A surface that mixes aromatic rings with acidic side chains poses a chemical problem: a binder must cover the oily parts without stripping water from polar groups that it cannot then pair. Here that surface belongs to a bacterial YHS domain-containing protein, and the binder is a nanobody. All structures and binding changes are computed predictions, not measurements.

Target: MKGDENDPDEFSVVENKKIYFCCGSCVSKFDENQAYYIKAIPELQKKFTDAELKKIGVDKVELLEQRFCPIYPERIINPNSKTIEYKGKTIYLWSSSAARRWARDADRYYEEAVNAGILK

Starting nanobody: EVQLVESGGGLVQPGGSLRLSCAASGYTYRFYPMGWYRQAPGKGREFVAAIKFYGNTNYADSVKGRFTISRDNSKNTVYLQMNSLRAEDTAVYYCAALINGFILLRYWGQGTQVTVSS

Numbering runs sequentially along each chain, not by an antibody scheme. Residues belong to the binder unless marked as the target's. Each trial is compared with the parent sequence, the best design so far, which changes only when a variant is carried forward.

## Trial 1

Q: Were the binder to carry p.Asn58Ile/p.Leu104Ile, how would it fare against the parent sequence?

A: Likely on par, so the parent sequence stays. In CDR3, Leu104 lies against target Phe21 and Cys22 and shares a backbone hydrogen bond with target Tyr20. Ile104 instead meets target Asp4, Glu5 and Asn6, while Ile58 grazes target Lys2.

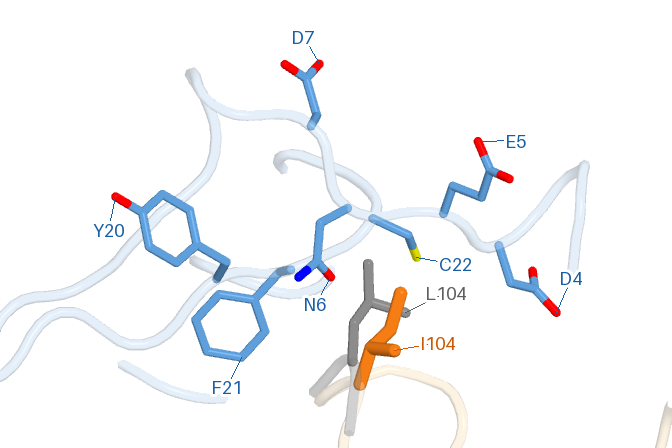
p.Leu104Ile near target Asp4, Glu5 and Tyr20, with the old side chain gray, the new one orange and target residues blue. The close-ups each come from a single predicted structure, whose polar contacts are dashed; the discussion ignores those that don't recur across predictions.

## Trial 2

Q: Does p.Phe31Arg/p.Gly101Phe make this a weaker binder?

A: Yes, it is predicted to be weaker, and no reliable pose emerges. In the parent sequence, Phe31 of CDR1 covers target Phe68, Pro73 and Ile118, and the Gly101 backbone bonds to target Arg75. Charge on that oily patch or bulk at the glycine could be responsible.

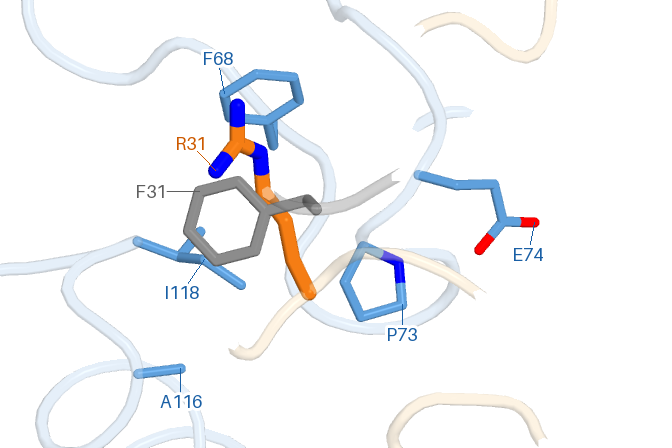
p.Phe31Arg with target Phe68, Pro73 and Ile118.

## Trial 3

Q: How does p.Tyr32Phe/p.Tyr54Phe rate as a modification?

A: Beneficial, most likely, and both are carried forward. Each removes a hydroxyl. In CDR2, Phe54 keeps tyrosine's contact with target Pro73 and adds target Ile118, plausibly suiting these nonpolar neighbours. Phe32 only brushes target Glu74.

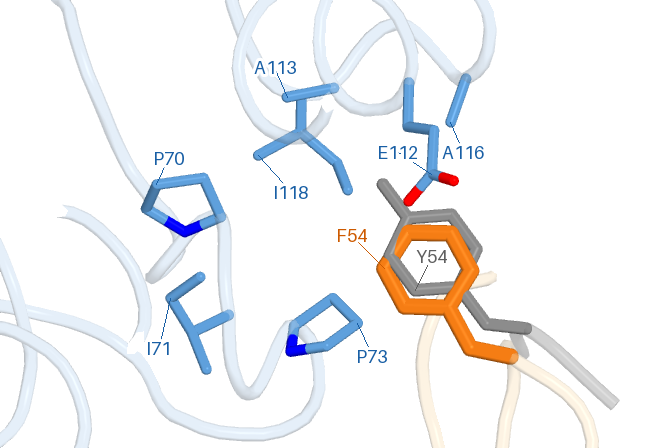
p.Tyr54Phe with target Pro73 and Ile118.

## Trial 4

Q: Is p.Lys52Ser/p.Leu98Trp/p.Phe102Val enhancing, neutral or detrimental to affinity?

A: Enhancing, by prediction, and all three join the parent sequence. Ser52 gives up a salt bridge to target Glu74, and Trp98 grazes target Asp4. Val102 fills the pocket of target Cys26, Phe30, Tyr37 and Trp94 without phenylalanine's reach to target Phe21.

Hydrogen bonds shift too: Phe31 pairs backbones with target Glu74, Asn100 replaces Gly101 as partner to target Arg75, and Leu104 releases target Tyr20. The smaller valine may let the loops settle differently, though no mutation is tested alone.

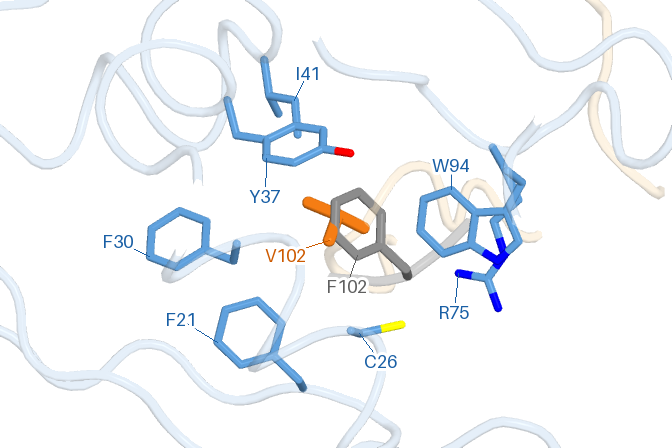
p.Phe102Val with target Cys26, Phe30, Tyr37 and Trp94.

## Trial 5

Q: How would a binder carrying p.Phe31Ala/p.Leu104Val/p.Arg106His compare?

A: Likely worse. Ala31 loses the ring's nonpolar contacts and the bond to target Glu74, and His106 drops arginine's bond to the target Asp4 backbone. Val104 gains a bond to target Asn6, apparently too little compensation.

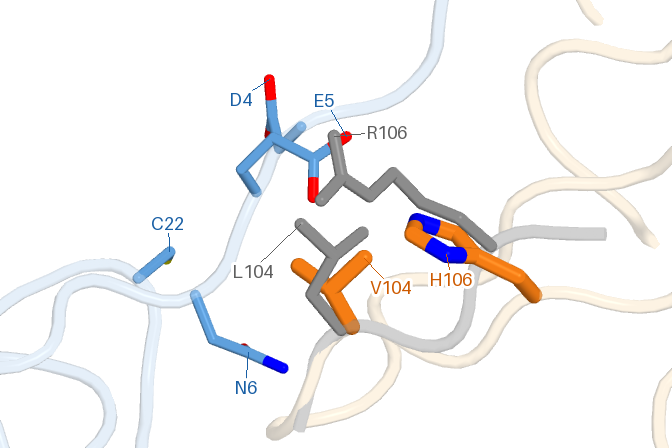
p.Leu104Val/p.Arg106His with target Asp4, Glu5 and Asn6.

## Trial 6

Q: Might p.Phe32Arg/p.Gly101Gln weaken binding?

A: Yes, greatly, the prediction says, and the pose is uncertain. Gly101 pairs backbones with target Ile76 in the parent sequence, an approach that may leave no room for a side chain. Arg32 could also disturb CDR1.

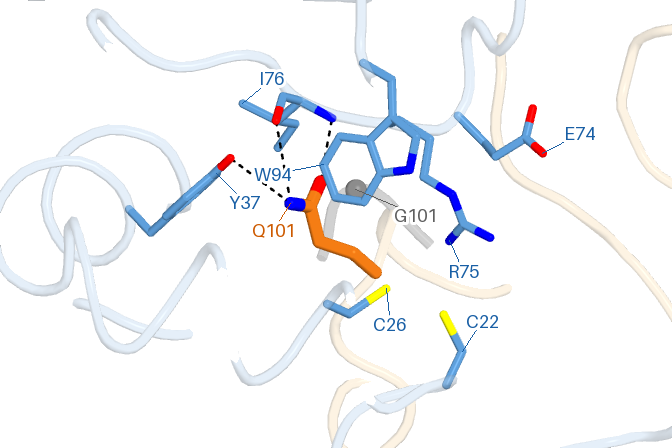
p.Gly101Gln with target Arg75 and Ile76.

## Trial 7

Q: What rating suits p.Tyr29Asn/p.Trp98Tyr/p.Ile103Leu?

A: Very harmful, most likely. Asn29 still meets target Phe68, and Tyr98 rests on target Met1 and Asp4. Leu103 trades target Ile41 for Ile19, while the bonds from Phe31 to target Glu74 and Asn100 to target Arg75 disappear. Even an isomer may reposition a loop.

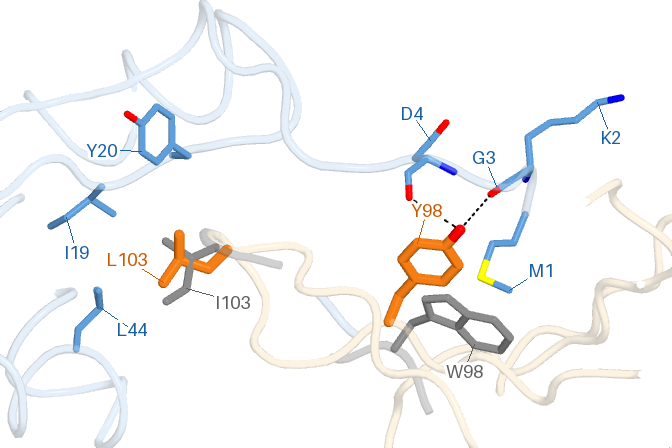
p.Ile103Leu/p.Trp98Tyr with target Met1, Asp4, Ile19 and Leu44.

## Trial 8

Q: How should the effect of p.Phe32Asn/p.Val102Phe on affinity be classified?

A: As strongly detrimental in the model. Asn32, like Phe32, only skims target Glu74. Phe102 adds target Phe21 and a backbone bond to target Cys22, but Phe31 and Asn100 lose their bonds to target Glu74 and Arg75. A fuller pocket may cost the neighbours their fit.

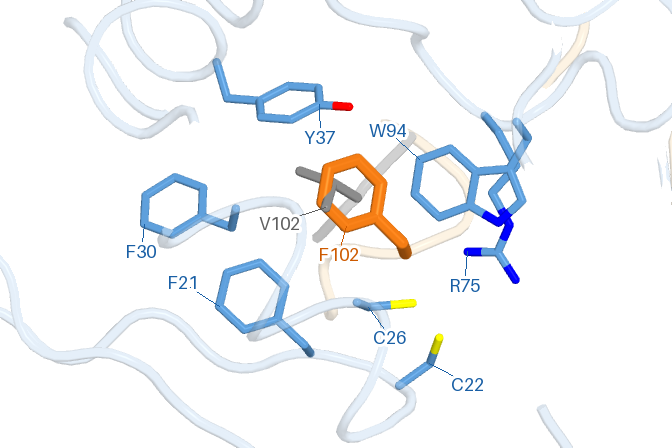
p.Val102Phe with target Phe21, Cys22 and Trp94.

## Trial 9

Q: With p.Phe31Tyr/p.Val102Ala, how would the binder fare?

A: Likely far worse, with no dependable pose to inspect. Tyr31 brings a hydroxyl to the nonpolar patch around target Phe68, and alanine may underfill the pocket that valine occupies.

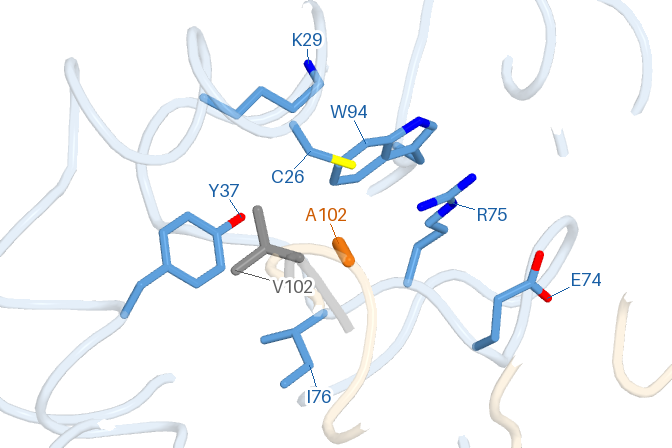
p.Val102Ala with target Cys26, Tyr37 and Trp94.

## Trial 10

Q: Is the binder any weaker with p.Phe32Leu/p.Val102Leu?

A: Yes, much weaker by prediction. Leu32 leaves the target, and Leu102 exchanges target Trp94 for Phe21. The backbone pairings of Phe31 with target Glu74 and Gly101 with target Ile76 vanish, suggesting that shape matters alongside oiliness.

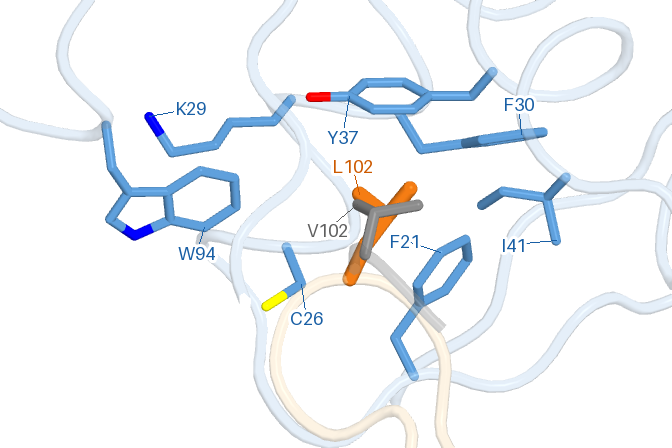
p.Val102Leu with target Phe21, Phe30 and Trp94.

## Trial 11

Q: How does p.Arg30Pro/p.Asn58Lys rate?

A: Beneficial, most likely, and this variant becomes the parent sequence. Pro30 gives up arginine's hydrogen bond to the target Ala116 backbone, and Lys58 merely grazes target Met1. These contacts do not explain the gain, though proline might stiffen CDR1.

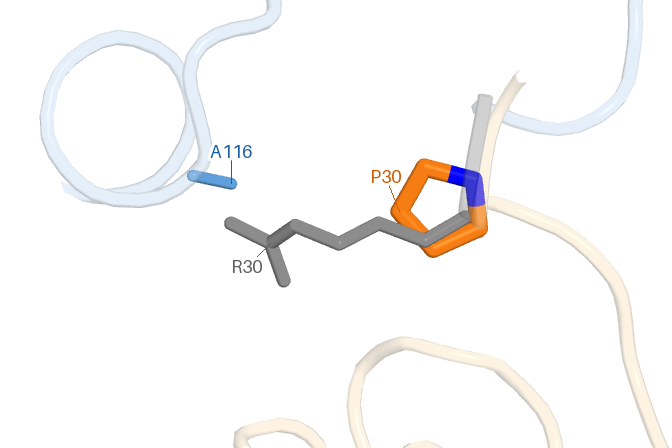
p.Arg30Pro with target Ala116.

## Trial 12

Q: Does p.Leu105His/p.Arg106Lys enhance affinity, reduce it or leave it unchanged?

A: It is predicted to reduce it. Lys106 keeps the bond to the target Asp4 backbone and adds a salt bridge to target Glu5. However, His105 loses leucine's contact with target Glu43, and Ile103 leaves target Ile41. Lost packing may outweigh the new charge pair.

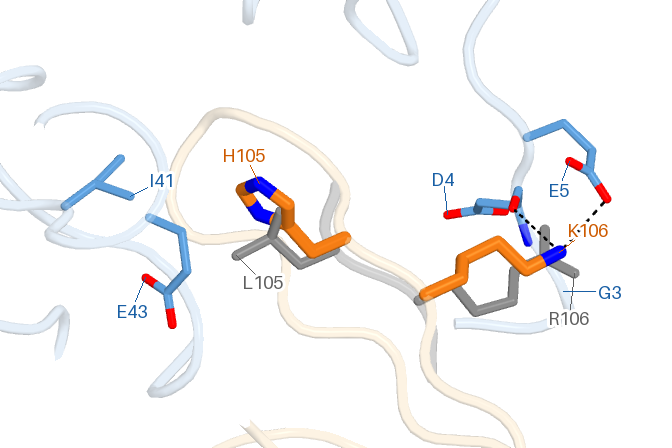
p.Arg106Lys/p.Leu105His with target Asp4, Glu5 and Glu43.

## Trial 13

Q: Were the binder given p.Ile103Val/p.Arg106Ser/p.Tyr107Leu, where would it stand?

A: Likely far below the parent sequence. Ile103 spans target Phe21, Ile41 and Leu44, but the shorter Val103 reaches only the last. Ser106 and Leu107 make no lasting contact, so arginine's bond to target Asp4 goes too.

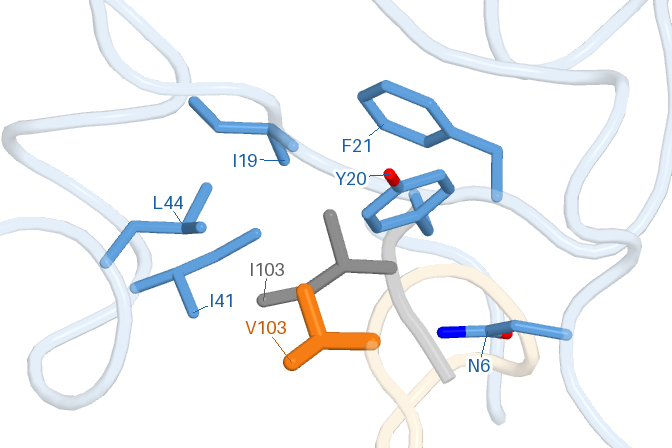
p.Ile103Val with target Phe21, Ile41 and Leu44.

## Trial 14

Q: Would p.Phe53Met/p.Ile103Pro leave a weaker binder?

A: Yes, a far weaker one is predicted, without a trustworthy pose. Met53 replaces a ring that rests on target Pro73 and Ala116. Pro103 removes isoleucine's reach and restricts the backbone, which may distort CDR3.

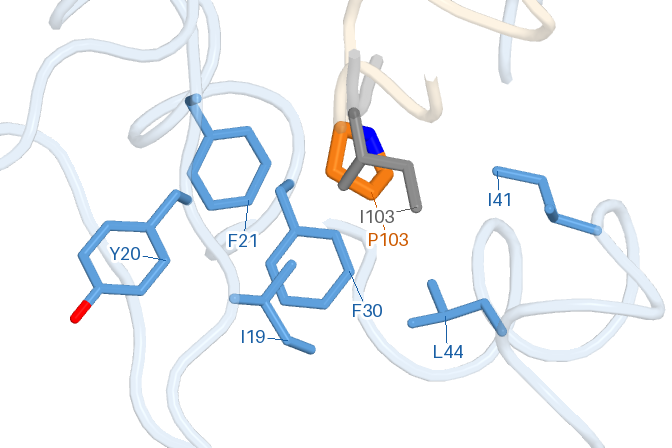
p.Ile103Pro with target Phe21, Ile41 and Leu44.

## Trial 15

Q: What is the verdict on p.Tyr29Leu/p.Phe31Val/p.Trp98Phe?

A: Very harmful, most likely. Leu29 cannot make tyrosine's hydrogen bond to target Arg67, and Val31 retains only target Pro73 from the broad patch under the ring. Phe98 keeps tryptophan's partners, so the CDR1 losses seem the likelier cause.

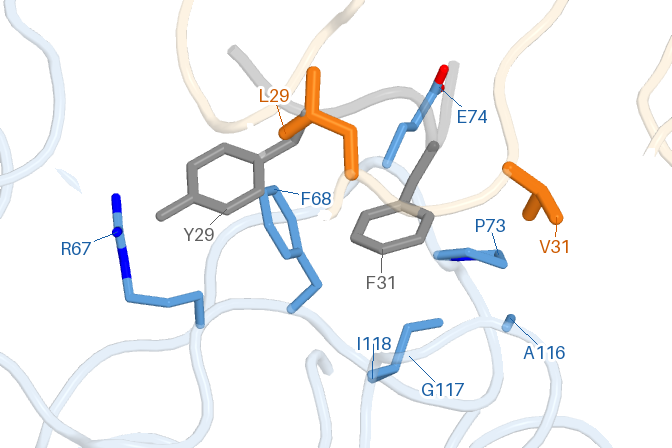
p.Phe31Val/p.Tyr29Leu with target Arg67, Phe68 and Pro73.

## Trial 16

Q: Is p.Trp98Asp/p.Val102Phe/p.Arg106Asp enhancing, neutral or detrimental?

A: Severely detrimental, as modelled, and the pose shifts. Asp98 and Asp106 both lose contact with target Asp4, plausibly through like-charge repulsion. Phe102 trades target Phe30 for Phe21, and Asn100 again releases target Arg75.

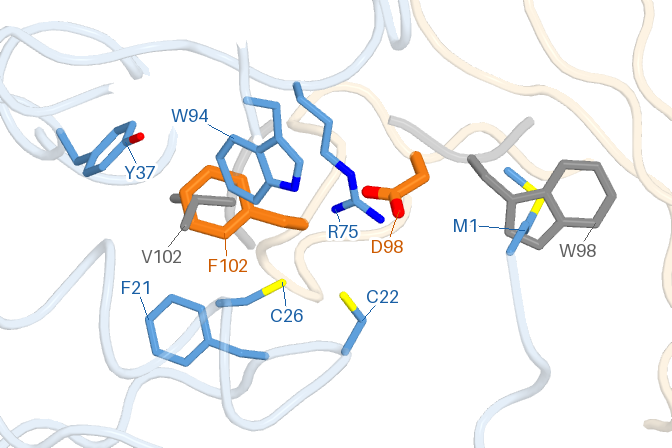
p.Val102Phe/p.Trp98Asp with target Met1, Phe21 and Trp94.

## Trial 17

Q: How would p.Phe31Ile/p.Val102Asn fare against the parent sequence?

A: Likely far worse, and no convincing pose is found. Ile31 lacks the flat ring that covers target Phe68, and Asn102 offers a polar amide to a largely aromatic pocket. Either could be costly.

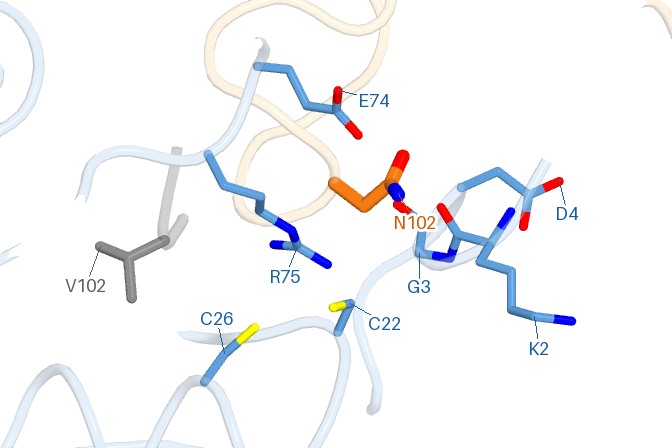
p.Val102Asn, laid onto the parent sequence's pose, with target Cys22, Cys26 and Arg75.

## Trial 18

Q: Does binding weaken with p.Trp98His/p.Asn100Gln?

A: Yes, sharply, according to the prediction. Asn100 hydrogen-bonds to target Gly3 and Arg75, whereas Gln100 simply leans on target Glu74, its extra carbon perhaps misplacing the amide. The smaller His98 loses target Met1 and only grazes target Asp4.

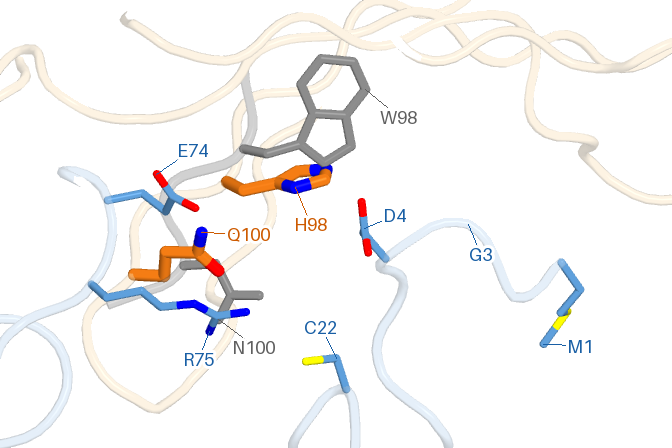
p.Asn100Gln/p.Trp98His with target Gly3, Asp4, Glu74 and Arg75.

## Trial 19

Q: How does p.Phe54Tyr/p.Val102Phe rate as a modification?

A: Very harmful, most likely. Tyr54 bonds to the target Pro70 backbone but leaves target Ile118. Phe102 pairs backbones with target Cys22, and Leu104 regains target Tyr20. Yet the bonds from Phe31 to target Glu74 and Asn100 to target Arg75 break, as in every return to Phe102, suggesting that the two arrangements compete.

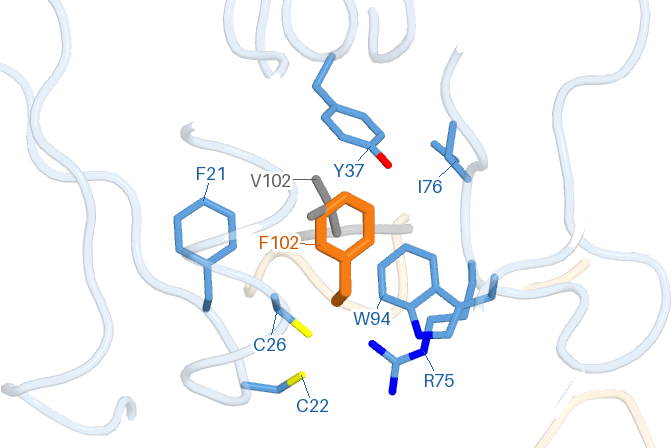
p.Val102Phe with target Phe21, Cys22, Arg75 and Trp94.

## What the target asks of a binder

The best design comes from trial 11 and is predicted to bind far better than the start, with a confidently modelled interface. It carries p.Arg30Pro/p.Tyr32Phe/p.Lys52Ser/p.Tyr54Phe/p.Asn58Lys/p.Leu98Trp/p.Phe102Val.

Final nanobody: EVQLVESGGGLVQPGGSLRLSCAASGYTYPFFPMGWYRQAPGKGREFVAAISFFGNTKYADSVKGRFTISRDNSKNTVYLQMNSLRAEDTAVYYCAAWINGVILLRYWGQGTQVTVSS

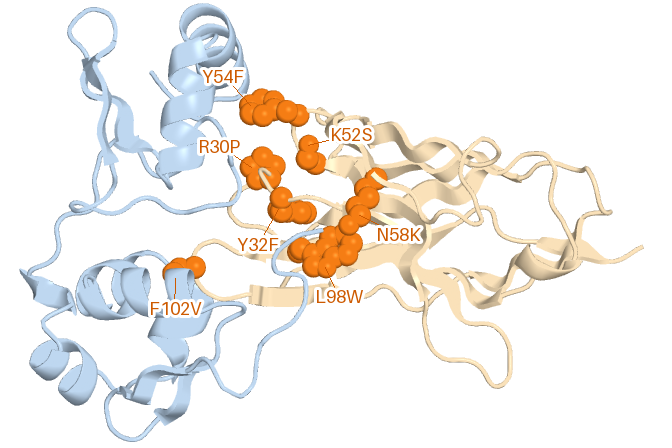
The final complex, with the target pale blue, the binder pale orange and side chains that differ from the start as orange spheres.

Because mutations always come in groups, preferences at single positions are inferences. The predictions favor phenylalanines at 31, 53 and 54 over the target patch of Phe68, Pro73, Ala116 and Ile118, with Tyr29 bonding to target Arg67. In CDR3 they favor compact, branched Val102 in the target's aromatic pocket and Ile103 across target Phe21, Ile41 and Leu44.

Around these, they favor a short amide at 100 for target Arg75, glycine at 101 beside target Ile76, and Leu105 against target Glu43. Trp98 and Arg106 suit the target's acidic N-terminal stretch.

They disfavor replacing Phe31, resizing Val102 or making it polar, adding a side chain at 101, and placing acids near target Asp4. Above all, they favor preserving the hydrogen bonds to target Glu74, Arg75 and Ile76 over gaining contacts elsewhere.